# Tuning a minibinder against a head-tail connector protein

The target is a head-tail connector protein from Tissierellales, or possibly one domain of it. The site is mostly helical, with a hydrophobic middle bordered by charged and polar side chains.

Target sequence: MINLQETKEWLRVDYDEDDTQIQLLIDTAETYLRDSIDDFDIKLVNDKFKNKAKLVMLVLVTNWYDNREFTELNVDEKVRYTINSLIQQMKHGYYGDINE

Starting minibinder, 91 residues: MTIDEFRKRGHKLFYRLVYAQGDLMMDLYAELGEVEKEYEKSGDEELEKEIEEIRKQINDANDVFFDLLERLRNGFFDRLAELRKEEAAKQ

Two binder helices cover the site. Helix 1 runs from the target's R12 and D14 loop past T62 to K78 and Y81, while helix 2 returns from the target's Q89 across L55 to W10 and E9.

Every structure and binding effect here is computed, not measured. Each mutant is built on the running best, initially the starting design, and compared with it.

## 1. K8R

K8R is predicted to be tolerated, with no real gain. Lysine and arginine at this helix 1 position both rest against the target's R12, so charge and contact are conserved. A salt bridge appears between the binder's D4 and the target's R12, but the starting design remains the running best.

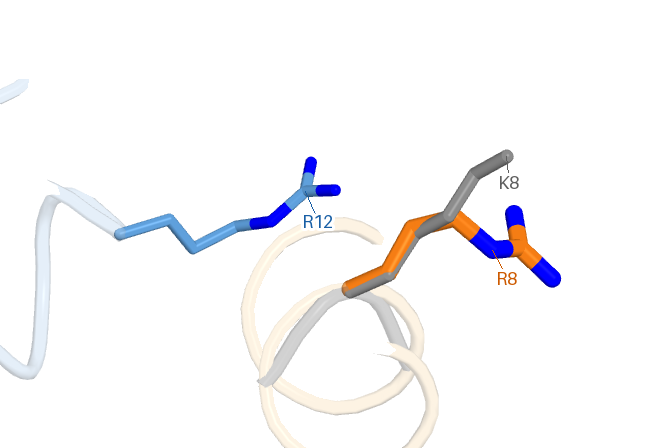
K8R beside the target's R12, with the old side chain in gray, the new one in orange and target residues in blue. Here and below, any dashes link polar atoms that lie close in one sampled model; the discussion ignores those that don't recur across predictions.

## 2. F76Y

With F76Y, the design is about as likely to bind as before, by the model. The phenylalanine on helix 2 lies against the target's E9 and W10. Tyrosine keeps the W10 contact and exchanges packing on E9 for a hydrogen bond to its backbone, apparently an even trade. The mutation is not kept.

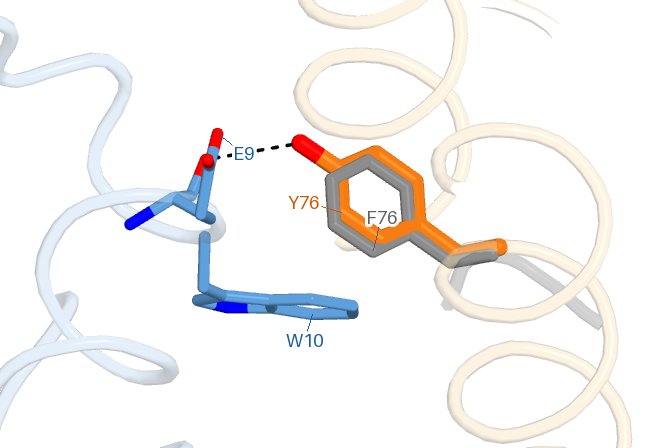
F76Y with the target's E9 and W10.

## 3. N62Q+R84Y

N62Q+R84Y is far inferior by the score and is dropped. On helix 2, N62 hydrogen-bonds to the target's S85 and Q89 and nestles against L86, whereas the longer glutamine engages only Q89. Farther along, tyrosine forfeits R84's salt bridge to the target's E9. The binder also shifts, and helix 1 loses contacts with the target's T62 and D66. Either mutation could be responsible.

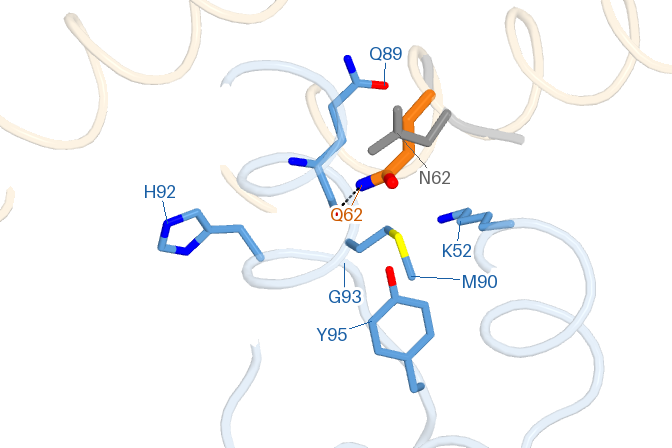
N62Q near the target's K52, Q89 and M90, with the old binder laid onto the new pose.

## 4. V18L

V18L is predicted to be severely damaging. Valine, midway along helix 1, fits against the target's V79 and T82, and its backbone hydrogen-bonds to T82. Leucine reaches the target's V59 but loses V79 and that bond, while the binder's H11, F14 and Y15 also lose contacts. The extra carbon probably disturbs the seating of the helix, and valine stays.

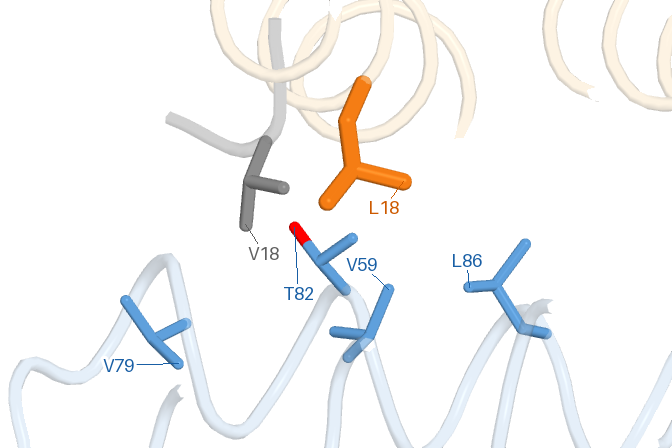
V18L among the target's V59, V79, T82 and L86.

## 5. H11R

By the score, H11R is level with the running best. This helix 1 histidine touches the target's R12 and hydrogen-bonds to D66. Arginine forms a salt bridge with the target's D66 and hydrogen bonds to the backbone of W10 and L11. Lost packing by the binder's F76 and F77 may offset those gains, and the mutant is not adopted.

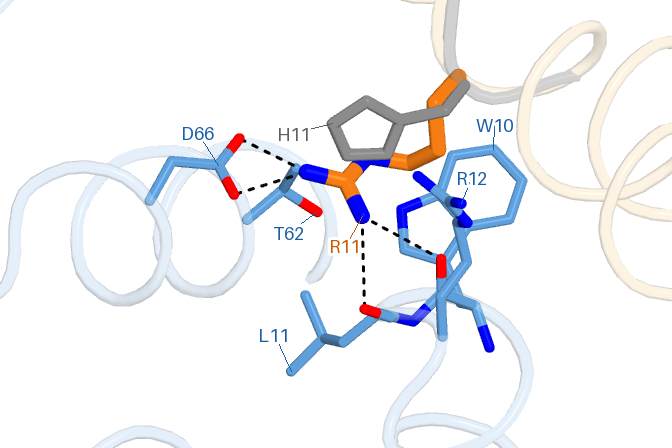
H11R with the target's W10, L11, R12, T62 and D66.

## 6. M26K

M26K makes the design more likely to bind, by the model. Methionine on helix 1 lies across the target's E77, K78 and Y81 without pairing with either charge. Lysine still leans on Y81 and adds a salt bridge to E77, which plausibly outweighs losses elsewhere, including the bridge from the binder's D63 to the target's K52. This mutant becomes the running best.

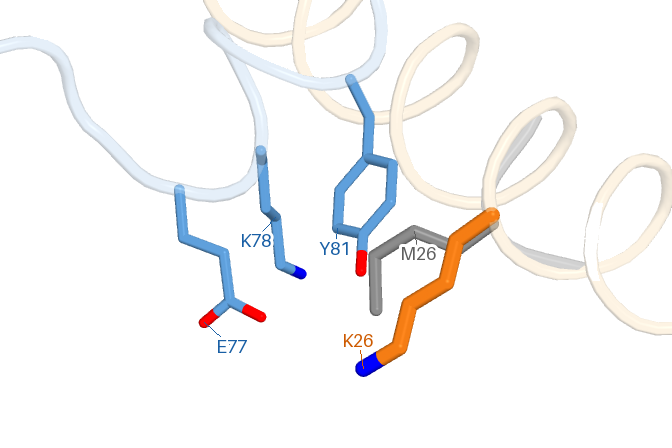
M26K beside the target's E77, K78 and Y81.

## 7. G22L

G22L is much less likely to bind, by the model. The glycine's backbone hydrogen-bonds to the target's T82. Leucine inserts a side chain against the target's K78, V79 and T82, and that bond disappears, along with hydrogen bonds made by the binder's V18 and Y19. Helix 1 seems to pass too close to the target for such bulk, so glycine is retained.

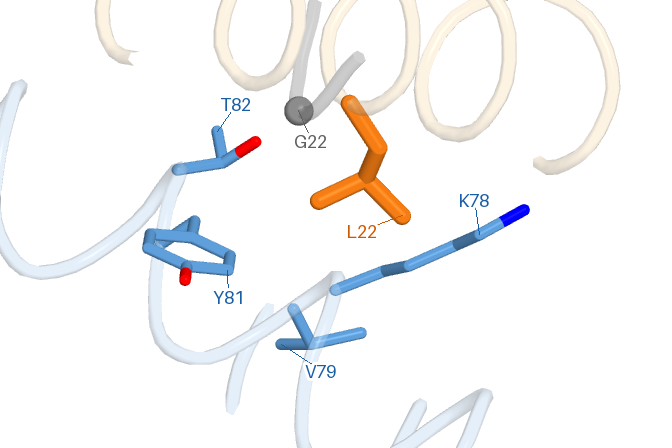
G22L with the target's K78, V79, Y81 and T82.

## 8. D23E+N59H

The pair D23E+N59H is predicted to be tolerated, without benefit. Glutamate on helix 1 preserves the aspartate's salt bridge to the target's K78. On helix 2, N59 only grazes the target's Q89, whereas histidine settles against it and adds a hydrogen bond through its own backbone. The fuller contact brings no evident advantage, and neither mutation is carried forward.

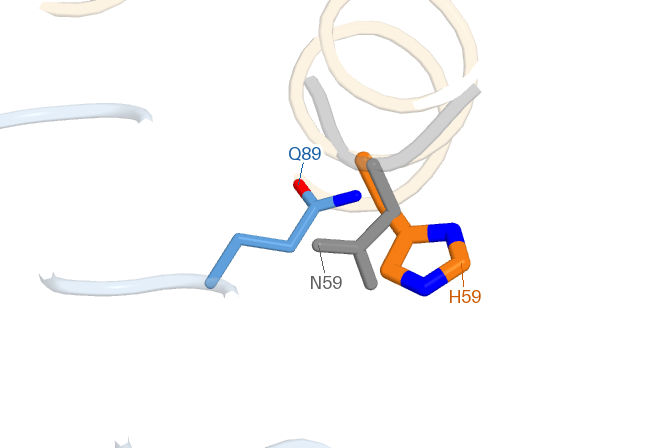
N59H next to the target's Q89.

## 9. L69I

L69I is inferior by the score and is set aside. Both side chains reach from helix 2 to the target's L55, so the local contacts do not explain the result. Isoleucine branches nearer the backbone and may suit the helix less well; the binder's Y19 also loses its hydrogen bond to the target's D76.

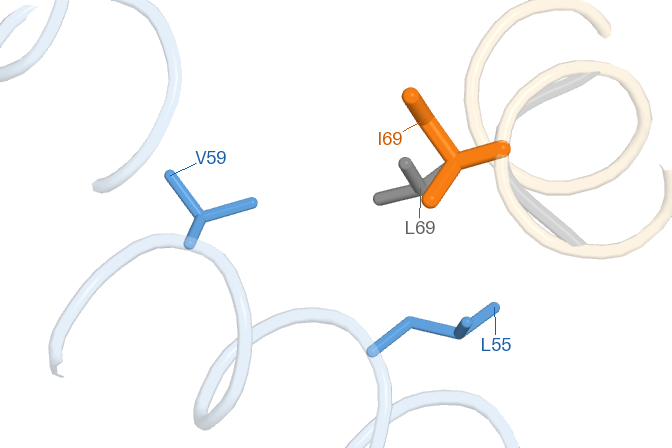
L69I with the target's L55 and V59.

## 10. Y19I+R84Q

Together, Y19I+R84Q are predicted to be highly damaging. Y19 on helix 1 hydrogen-bonds to the target's D76 and covers K78 and V79. Isoleucine touches the target's V75 and K78 but has no hydroxyl for that bond. Meanwhile, neutral glutamine cannot replace R84's salt bridge to the target's E9. Both losses may matter, and the pair is discarded.

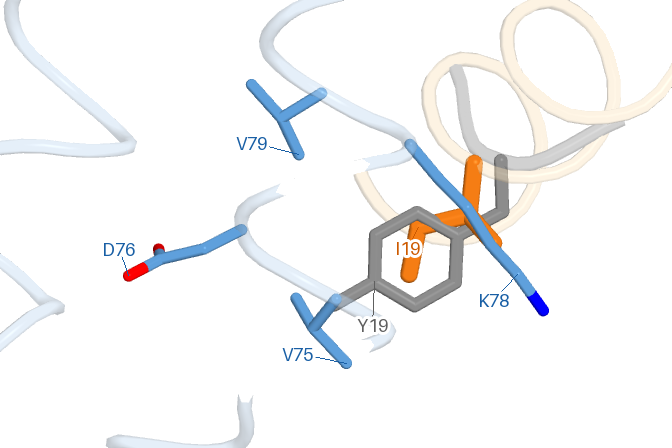
Y19I near the target's V75, D76, K78 and V79.

## 11. K8Y+L80H

K8Y+L80H leaves the design less likely to bind, by the model, and is not kept. Tyrosine meets the target's R12 more fully than lysine does, and histidine on helix 2 maintains leucine's contact with the target's E9. However, the binder's R7 loses its salt bridge to E9. That may explain the decline, though it cannot be assigned to either mutation.

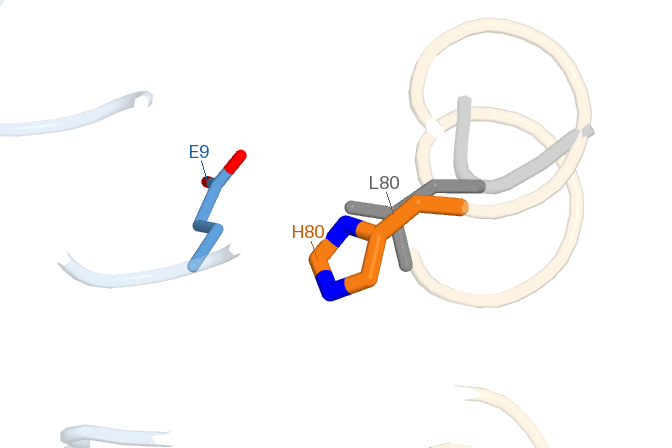
L80H beside the target's E9.

## 12. R7Y

By the score, R7Y is markedly inferior. Arginine near the start of helix 1 bridges both E9 and D14 of the target. Tyrosine keeps contact with the target's R12 and hydrogen-bonds to E9's backbone, but offers the acids no charge. The binder moves and its F14 leaves the target's V59, suggesting that the arginine, which stays, anchors this end.

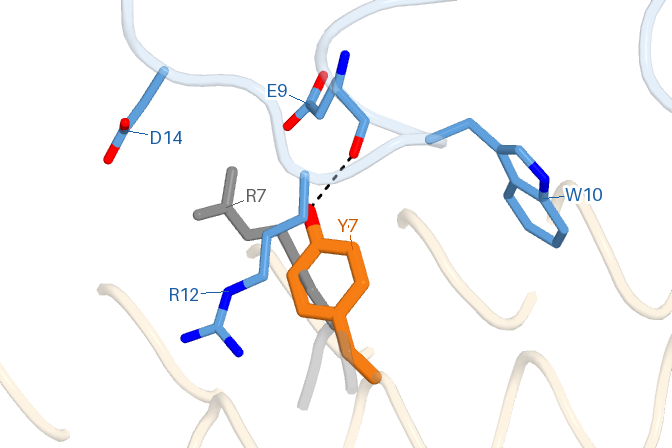
R7Y with the target's E9, W10, R12 and D14.

## 13. Y29K

Y29K is predicted to be neutral. Late in helix 1, tyrosine rests on the target's S85, which lysine scarcely reaches. The binder's R73 also regains contact with the target's L55. The ring seems to contribute little at this edge, and the running best still carries M26K alone.

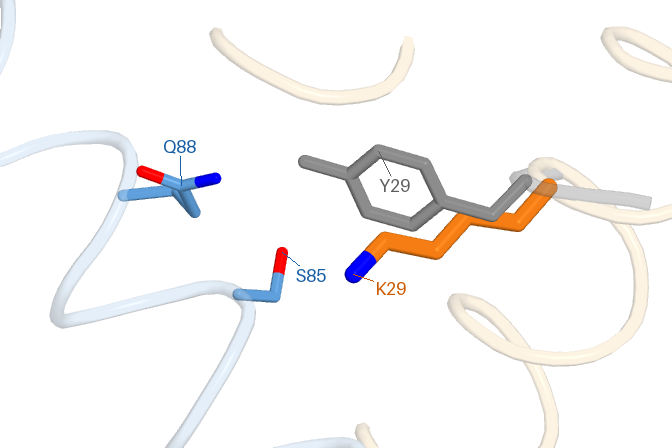
Y29K near the target's S85 and Q88.

## 14. K8A+H11R

K8A+H11R is predicted to be advantageous. Alanine, like the lysine it replaces, hardly meets the target's R12. Arginine again turns histidine's hydrogen bond with the target's D66 into a salt bridge and bonds to the backbone of W10 and L11. The binder's D4 and D63 gain bridges to the target's R12 and K52, respectively.

H11R alone is neutral in the starting design, so the benefit may depend on removing a nearby positive charge, on alanine's preference for helices, or on the M26K background. No mutant isolates K8A. Both mutations join M26K in the running best.

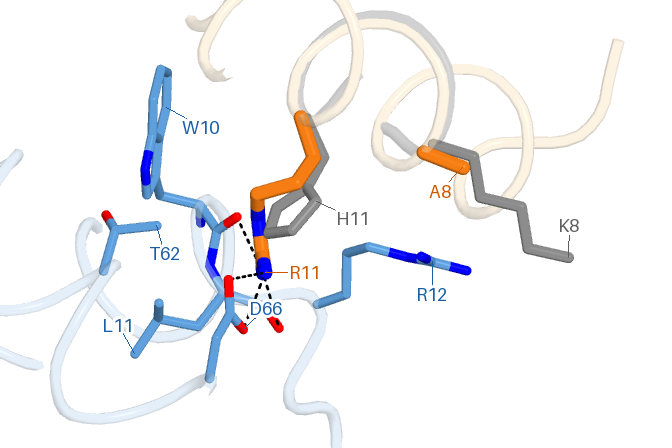
K8A+H11R with the target's W10, L11, R12, T62 and D66.

## 15. K12R+E70G

K12R+E70G is neither superior nor inferior by the score. Binder position 12, on helix 1, has no lasting target contact with either side chain. On helix 2, glycine gives up most of the glutamate's contact with the target's L55, which therefore appears dispensable. Neither mutation is adopted.

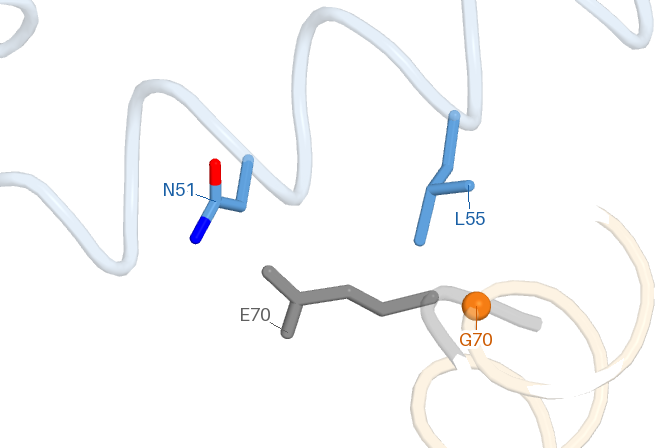
E70G beside the target's N51 and L55.

## 16. E34K

E34K is predicted to be tolerated, making little difference. Neither glutamate nor lysine at this helix 1 position steadily touches the target, which probably explains why even a charge reversal has so little effect. The running best is unchanged.

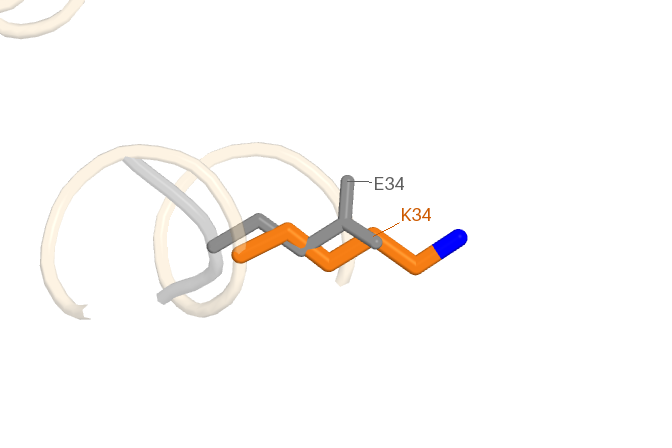
E34K, with no target residue close enough to be drawn.

## 17. A8I+R84L

With A8I+R84L, the design is far less likely to bind, by the model. Isoleucine gains contact with the target's R12, but leucine abandons R84's salt bridges to the target's E9 and D14, and the binder's R7 loses its bridge to E9 too. As in mutants 3 and 10, removing R84 is a likely cause, though each includes a second mutation. The pair is dropped.

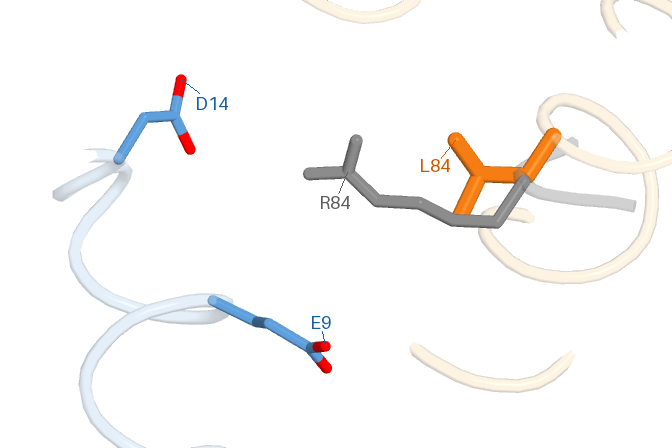
R84L near the target's E9 and D14.

## 18. N59M+N62W

N59M+N62W is predicted to be strongly damaging and is rejected. In the running best, these helix 2 asparagines hydrogen-bond to the target's Q89 and S85, respectively. Methionine makes no stable contact, and tryptophan spreads over the target's S85, L86 and Q89 without those bonds. The binder's K26 also loses its bridge to the target's E77. Bulk seems a poor substitute for short polar groups here, although the two effects cannot be separated.

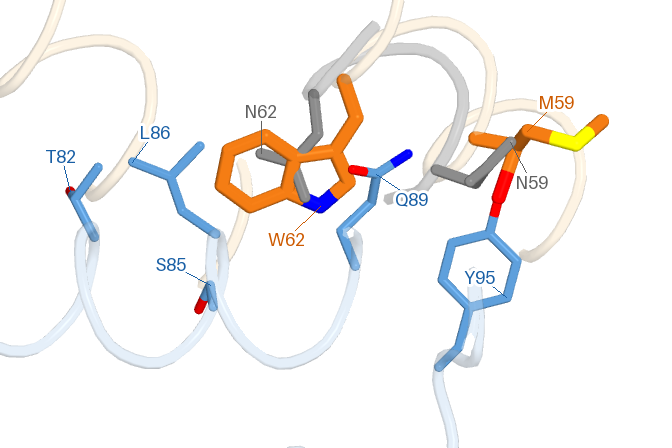
N59M+N62W with the target's T82, S85, L86, Q89 and Y95.

## The resulting design and what the target wants

The best design overall carries K8A+H11R+M26K. It is superior to the start by the score, and its interface is predicted with confidence.

Final sequence: MTIDEFRARGRKLFYRLVYAQGDLMKDLYAELGEVEKEYEKSGDEELEKEIEEIRKQINDANDVFFDLLERLRNGFFDRLAELRKEEAAKQ

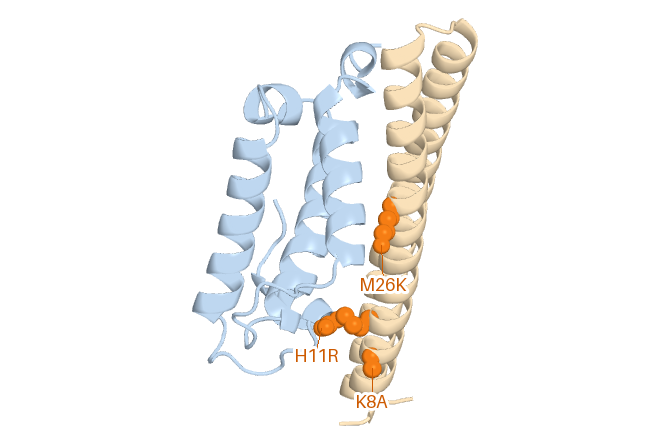
The whole final complex, with the target in pale blue, the binder in pale orange and the side chains that differ from the start as orange spheres.

The predictions favor positive side chains facing the target's acids: binder R7 and probably R84 at E9 and D14, and binder K26 at E77. Binder R11, facing the target's D66, is favored in combination with K8A.

In the middle, they favor a close fit, with valine at binder position 18 and glycine at 22 against the target's T82, and leucine at 69 against its L55. The binder's F14, F65 and F66 also cover hydrophobic surface but are untested. Around this core, the preferred designs keep the hydrogen bonds of binder Y19 and N62, though that evidence comes from double mutants. Binder positions 12, 29, 34 and 70 appear more forgiving, and 76 accepts either phenylalanine or tyrosine.

The predictions argue against adding bulk at binder positions 18, 22 and probably 62, placing isoleucine at 69, or trading the arginines at 7 and 84 for neutral side chains.